User: Which surface of Frankia methylmalonyl-CoA epimerase does this nanobody cover?
Target: MLGELTFHHLGILVADLDAARERYAVSLGVDAWESRVVSGPAVWRDRPIMIEDVRIAFGRFGSSLVELVEPGERPWTGREILDQRGEGLFSIGYEVDDLPACLHRAVAAGCLVEQLRPDARNPRRAYLDAGSGLLIELIPGGAGQNGW
Starting nanobody: EVQLVESGGGLVQPGGSLRLSCAASGVTNGSFLVGWFRQAPGKGREFVATHLDLVYYDRTNYADSVKGRFTISRDNAGNSVYLQMNSLRAEDTAVYYCLFASRDSSRGRYLYNYWGQGTQVTVSS

Predicted complex (target, then binder):
Amino acid sequence: MLGELTFHHLGILVADLDAARERYAVSLGVDAWESRVVSGPAVWRDRPIMIEDVRIAFGRFGSSLVELVEPGERPWTGREILDQRGEGLFSIGYEVDDLPACLHRAVAAGCLVEQLRPDARNPRRAYLDAGSGLLIELIPGGAGQNGW
Amino acid sequence: EVQLVESGGGLVQPGGSLRLSCAASGVTNGSFLVGWFRQAPGKGREFVATHLDLVYYDRTNYADSVKGRFTISRDNAGNSVYLQMNSLRAEDTAVYYCLFASRDSSRGRYLYNYWGQGTQVTVSS
């Protein structure tokens, strides 16, 4: 089994983070956003890449978190999805206690490892694809980490 | 056609050792993951050991119940995987299955899991 997964956030791709923060503040009742810009290395589909200027905002929606992601201009799955399908839900994030163990079990269950970051030798975060186009994001336990 | 054949099972006393082998034929792409699972009577198939090999990520993982006693390995050609089982216990009694997870290049990024037929391991005094 994948072990116990603790739900962390819903991930939504957006074209314009400023506009999206306003829109989702109204529609989801999010009062405050914690925003940041992330650049750095990743391994995407078994190829080393550099993500650049990925803009994110976390907001609380009841007892849940939503993560808005403006994917930047560099190629990675978020950029592809925005280009091909437009804005919308693209990921569900879970906290895990043992990321390597989850990766092994997920691949044994038929998932693809879509992306490892920031250091694929000792990954802190992963995207998994179970074949539906909706990504499962694994992040380390210890509540209060930013999604990136 | 991909075929996996396990061997090396048998009857062994507690504290003994066995070495399982799994030979793959028909695998044309590199396998991201190789591994061993087991199934005891009346139970579901249980993870035992895996080796996952991705760019910059090359690790093994073991079930807690077998850590320190079992060692997974594979040959450099990638067509065989092994499980060295030491300090065997009665609860290790099961049918052991090997697993190769490989890309199906005809289907793009689709992973295809190949399972062996199984080899019986019985640990009894």

Reply: It covers the target helix bearing His104, Val107 and Ala108, the following stretch to Pro123, and a patch from Val43 to Pro48. Numbering runs sequentially along each chain, without an antibody scheme. All structures and effects here come from computational predictions of the interface, and none is confirmed by experiment. Each mutant is compared with the template, the best design so far.

User: What does p.Leu54Tyr + p.Val55Phe + p.Asn113Lys do to the nanobody?

Reply: It is predicted to impair binding severely. In the template, Leu54 rests on target Val113, Val55 fits against target Val43, Asp46 and Pro48, and Asn113 hydrogen-bonds to the target's Ala108 backbone. The larger replacements may crowd these sites, but the mutant has no reliable placement to inspect.

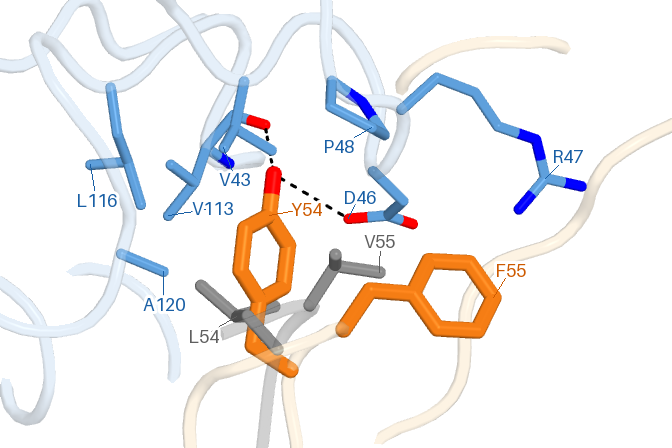
Binder changes p.Leu54Tyr + p.Val55Phe near target Val43, Asp46 and Val113, with old side chains gray, new ones orange and target residues blue. Dashes in these pictures mark polar contacts in a single prediction; the text goes by what most predictions agree on, which may be fewer bonds.

User: And p.Tyr56Trp + p.Arg109Trp + p.Leu111Val?

Reply: This is a much poorer predicted binder, with an uncertain pose. Binder Tyr56 normally lies against target Val43, Pro48, Ala120 and Arg121, while binder Arg109 and Leu111 touch target Leu112. Tryptophan also cannot keep Arg109's salt bridge to target Glu114, though any of the changes could be responsible.

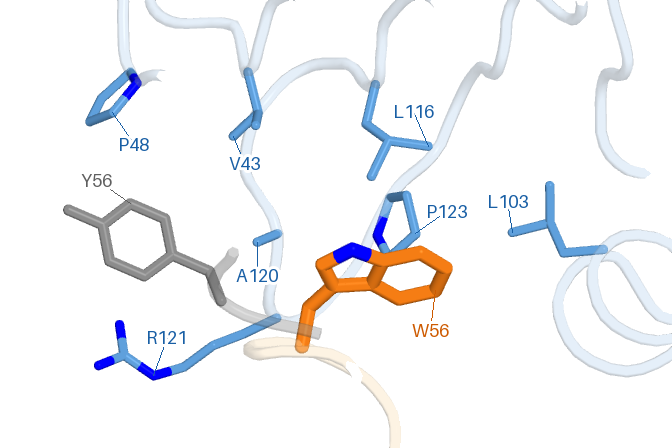
Change p.Tyr56Trp beside target Val43, Pro48 and Arg121.

User: How about p.Phe32Tyr + p.Tyr56Leu + p.Tyr57Pro?

Reply: Predicted binding falls sharply, and no dependable pose emerges. Binder Phe32 only grazes target Asp46, but Tyr57 packs against target Leu103, His104, Leu116 and Pro123 and hydrogen-bonds to His104. Removing both CDR2 tyrosine rings plausibly costs much of the packing.

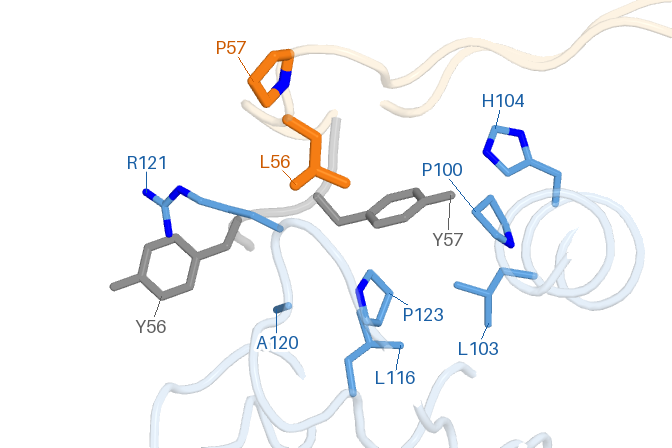
Changes p.Tyr56Leu + p.Tyr57Pro overlaid on the template, near target His104 and Pro123.

User: What happens with p.Leu33Thr + p.Tyr57Pro + p.Arg109Asn?

Reply: The mutant is a far poorer predicted binder and cannot be placed confidently. Binder Leu33 in CDR1 covers target His104, Val107 and Ala108, and threonine offers less hydrophobic surface. The binder's Tyr57 ring and Arg109 charge disappear too, so the blame cannot be divided.

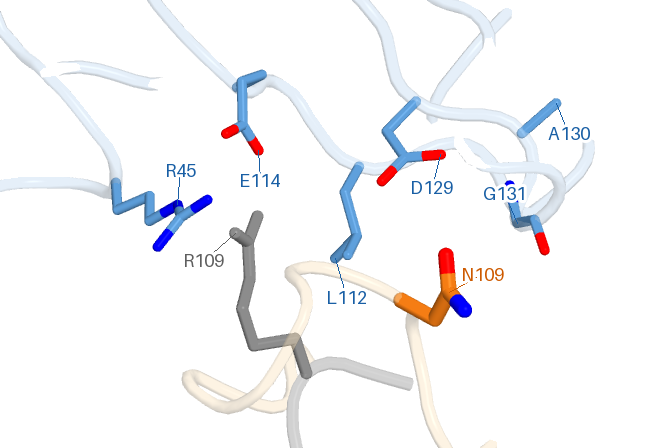
Change p.Arg109Asn overlaid on the template, near target Arg45, Leu112 and Glu114.

User: What about p.Val55Lys alone?

Reply: It is predicted to impair binding greatly, leaving the pose unresolved. Lysine might seem a partner for target Asp46, but binder Val55 sits close in, with its backbone hydrogen-bonded to that residue. A long, charged chain probably suits the neighboring target Val43 and Pro48 badly.

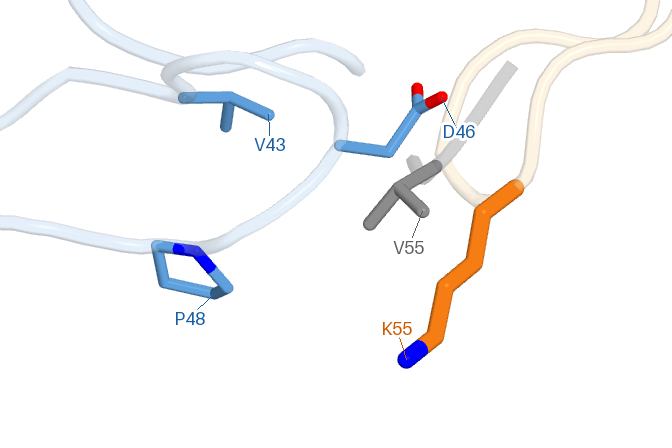
Change p.Val55Lys among target Val43, Asp46 and Pro48.

User: And p.Leu54Lys + p.Tyr56Phe + p.Arg109Met?

Reply: Together they make a much poorer predicted binder, without a trustworthy pose. Lysine brings charge to the hydrophobic contact with target Val113, phenylalanine drops the tyrosine hydroxyl, and methionine cannot pair with target Glu114. Their separate effects are unknown.

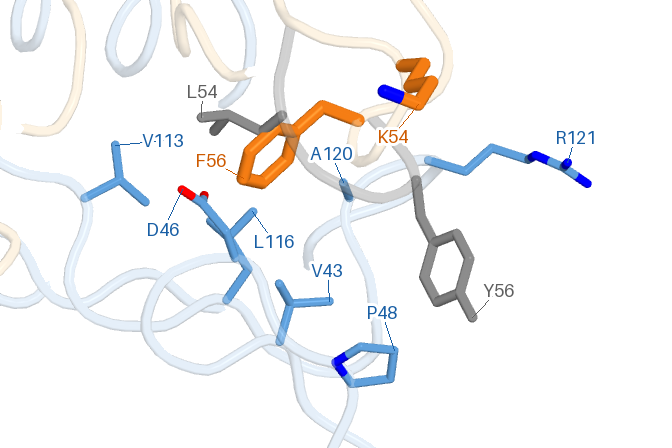
Changes p.Leu54Lys + p.Tyr56Phe near target Val113, Pro48 and Arg121.

User: How does p.Val55Thr fare?

Reply: Predicted binding is essentially unchanged, so the template stays. Threonine, shaped much like valine, keeps the packing on target Val43, Asp46 and Pro48 and adds hydrogen bonding to Asp46. The cost of pulling a hydroxyl out of water may offset that addition.

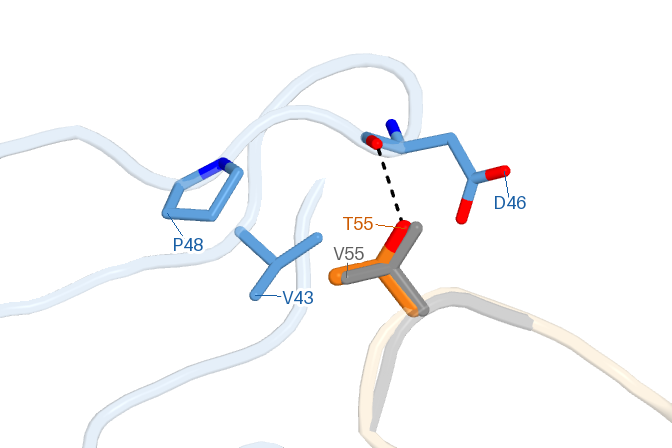
Change p.Val55Thr beside target Val43, Asp46 and Pro48.

User: What does p.Tyr57Leu do?

Reply: It is predicted to impair binding heavily, and the pose becomes unreliable. Leucine is hydrophobic, but lacks the hydroxyl for bonding to target His104 and the broad ring that spans target Leu103 to Pro123. Hydrophobicity alone appears insufficient here.

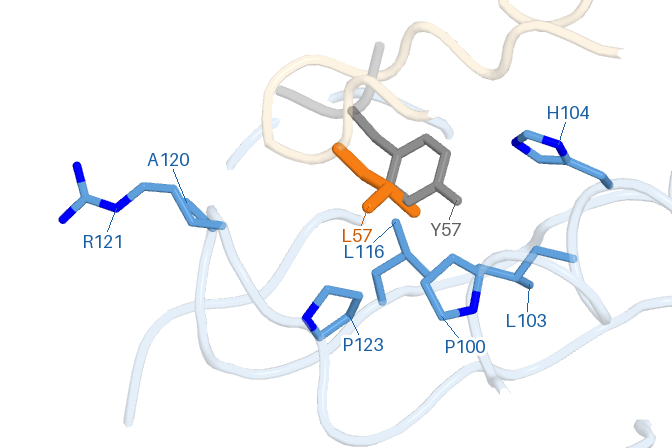
Change p.Tyr57Leu near target Leu103, His104 and Pro123.

User: And p.Leu33Ile + p.Arg109Asp + p.Asn113Gly?

Reply: That is a far poorer predicted binder, with no settled placement. Isoleucine reshapes a contact with the target helix, and glycine removes the side chain that bonds to target Ala108. Aspartate might suit target Arg45, which lies close to binder Arg109, but could repel target Glu114.

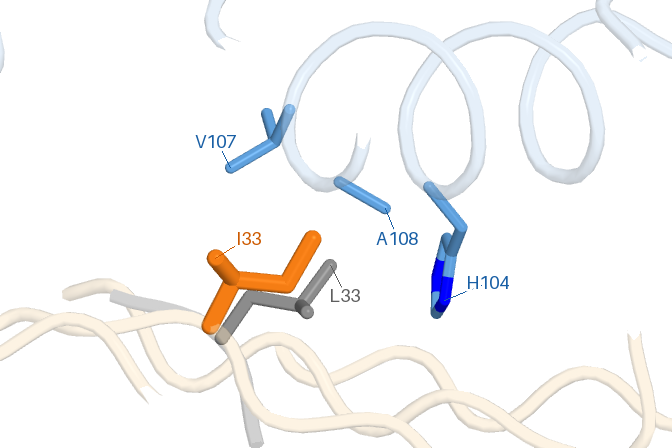
Change p.Leu33Ile overlaid on the template, near target His104, Val107 and Ala108.

User: What about p.Tyr56Phe + p.Arg103Met + p.Arg109Pro?

Reply: The combination is predicted to impair binding drastically, and its pose is doubtful. Binder Arg103 has no consistent target contact in this template. Proline removes the salt bridge to target Glu114 and may distort CDR3, so the subtler phenylalanine change cannot be judged.

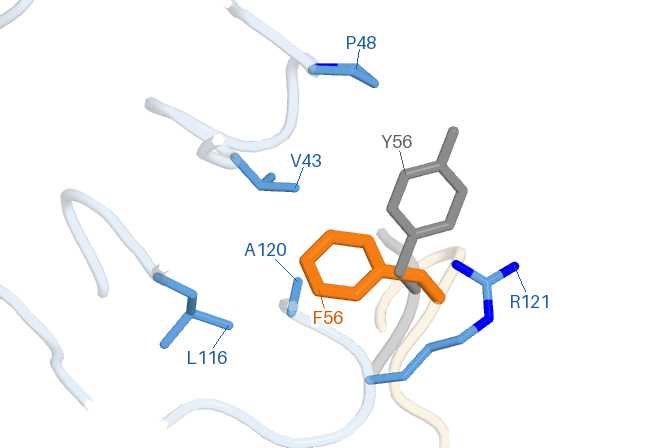
Change p.Tyr56Phe overlaid on the template, near target Pro48, Ala120 and Arg121.

User: How about p.Leu33Tyr + p.Thr50Asn + p.Tyr57Trp?

Reply: Predicted binding is far weaker, with no credible pose. All three original binder residues touch target His104, and Thr50 and Tyr57 hydrogen-bond to it. Enlarging them together may overfill the space around that histidine.

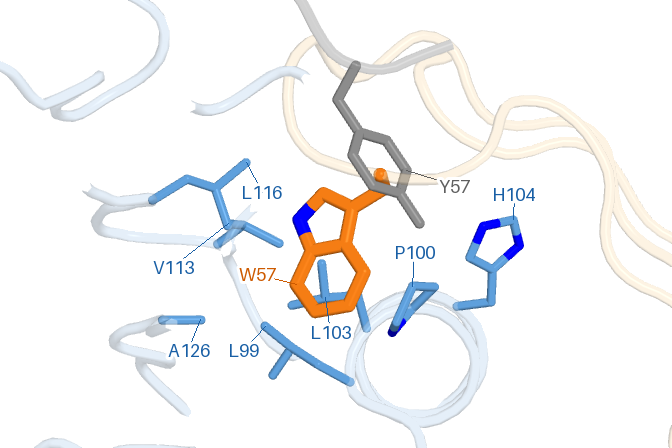
Change p.Tyr57Trp overlaid on the template, near target Leu103, His104 and Leu116.

User: And p.Asn113Arg?

Reply: It is predicted to improve binding, and this mutant becomes the template. The CDR3 arginine keeps the hydrogen bond to the target's Ala108 backbone and adds packing against target Ala109 and Gly110. Its longer reach across the end of the helix probably explains the gain.

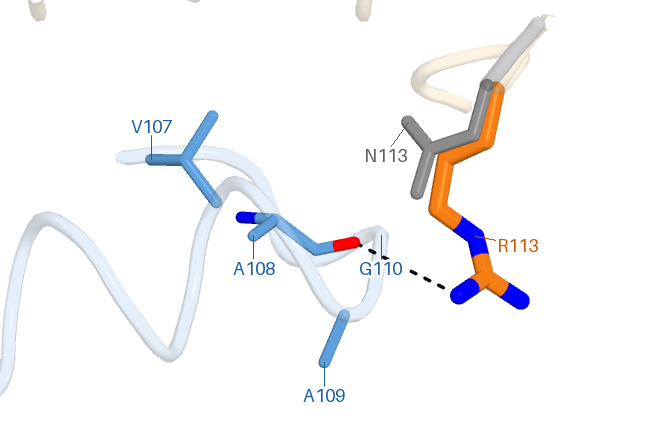
Change p.Asn113Arg beside target Ala108, Ala109 and Gly110.

User: What does p.Leu52Tyr do on that template?

Reply: It gives a much poorer predicted binder that cannot be positioned with confidence. Binder Leu52 nestles against target Leu103, His104 and Val107. A rigid ring with a polar tip is probably too large for that spot.

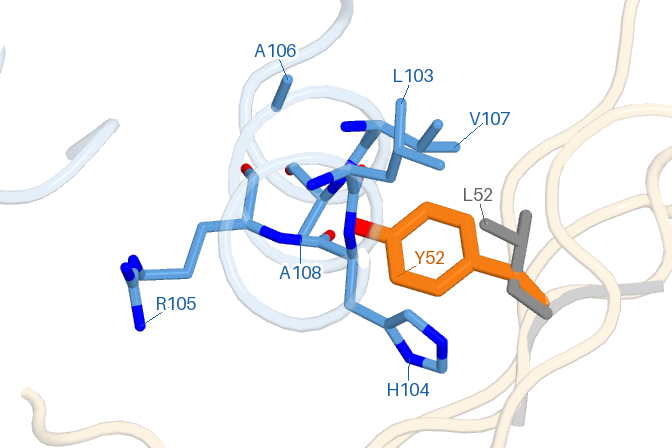
Change p.Leu52Tyr overlaid on the template, near target Leu103, His104 and Val107.

User: And p.Phe32Ile + p.Val55Thr + p.Ala101Val?

Reply: This is a better predicted binder, and all three changes enter the template. Binder Ile32 packs on target Val107, whereas phenylalanine merely brushed target Asp46. Binder Thr55 gains a hydrogen bond to the Asp46 backbone but loses target Pro48. Binder Val101 lightly touches target Ala108 as well as Val107. Threonine alone was neutral earlier, so better hydrophobic coverage of the helix may matter, but no single change can take the credit.

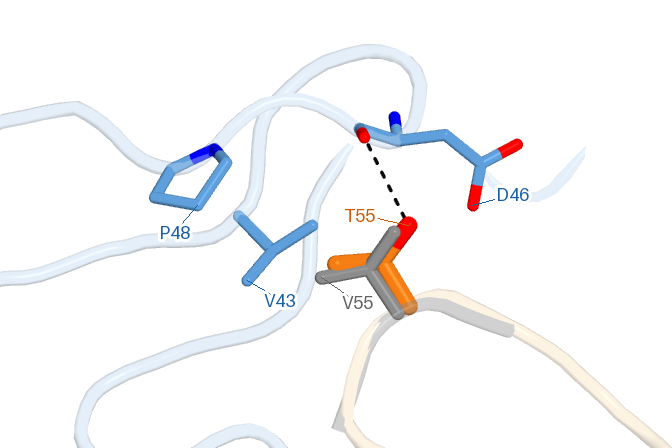
Change p.Val55Thr near target Val43, Asp46 and Pro48.

User: What about p.Asp104Ser?

Reply: It makes little difference to predicted binding and is not kept. Neither aspartate nor serine at this CDR3 position contacts the target consistently.

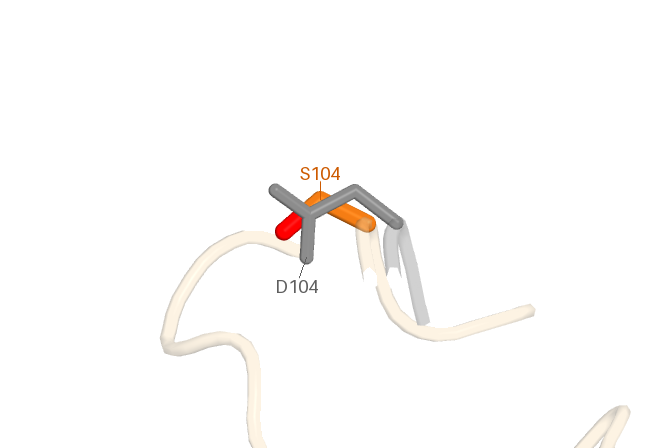
Change p.Asp104Ser, with no target residue near enough to draw.

User: And p.Ser31Pro?

Reply: The mutant is a comparable predicted binder, and the template stands. Neither residue at this CDR1 position has a lasting target contact. Elsewhere, binder Arg109 stops packing on target Arg45, at no apparent cost.

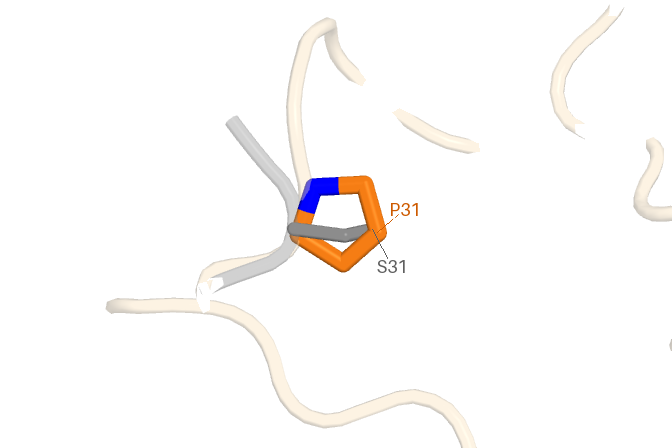
Change p.Ser31Pro, with no target residue within drawing range.

User: How does p.Tyr57His + p.Val101Phe + p.Arg113Thr fare?

Reply: It is predicted to impair binding severely, leaving no convincing pose. Histidine shortens the ring lying against target Leu103, His104 and Pro123, phenylalanine adds bulk near target Val107, and threonine lacks arginine's reach toward target Ala109 and Gly110. Any of these could contribute.

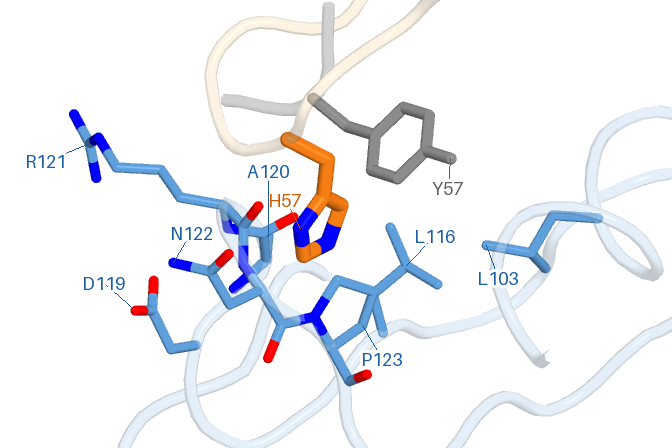
Change p.Tyr57His overlaid on the template, near target Leu103, Leu116 and Pro123.

User: Which design is best overall?

Reply: The one carrying p.Phe32Ile + p.Val55Thr + p.Ala101Val + p.Asn113Arg, a far better predicted binder than the start, with a confidently modelled interface.
Final nanobody: EVQLVESGGGLVQPGGSLRLSCAASGVTNGSILVGWFRQAPGKGREFVATHLDLTYYDRTNYADSVKGRFTISRDNAGNSVYLQMNSLRAEDTAVYYCLFVSRDSSRGRYLYRYWGQGTQVTVSS

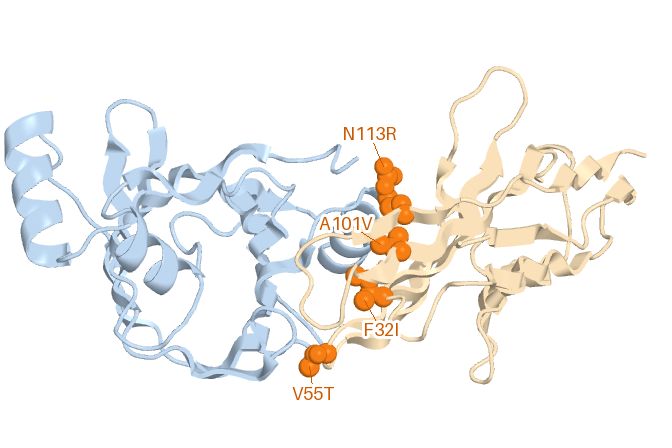
The final complex, target pale blue and binder pale orange, with side chains that differ from the start as orange spheres.

User: So what does this target want from a binder?

Reply: The predictions favor closely fitting hydrophobic side chains on its helix: binder Ile32, Leu33, Phe37, Leu52 and Leu99 cover target Leu103, His104, Val107 and Ala108 between them. They favor Thr50 and Tyr57 as the binder's hydrogen-bond partners for target His104, a compact valine or threonine at binder position 55, and arginine at binder position 113 to reach the helix end.

Around that core, the modelled interface keeps binder Leu54 on target Val113, Tyr56 between target Pro48 and Arg121, and Arg59 bonded to target Arg121 and Asn122. Binder Arg109 pairs with target Glu114, and in the final design binder Arg103 pairs with target Asp46. Binder positions 31 and 104 tolerate the changes tried.

The clearest things to avoid are tyrosine at binder position 52, lysine at 55 and leucine at 57. Every mutant replacing binder Leu33, Leu54, Tyr56 or Arg109 is also a much poorer predicted binder, but each carries other changes, so the case for keeping those residues is less certain.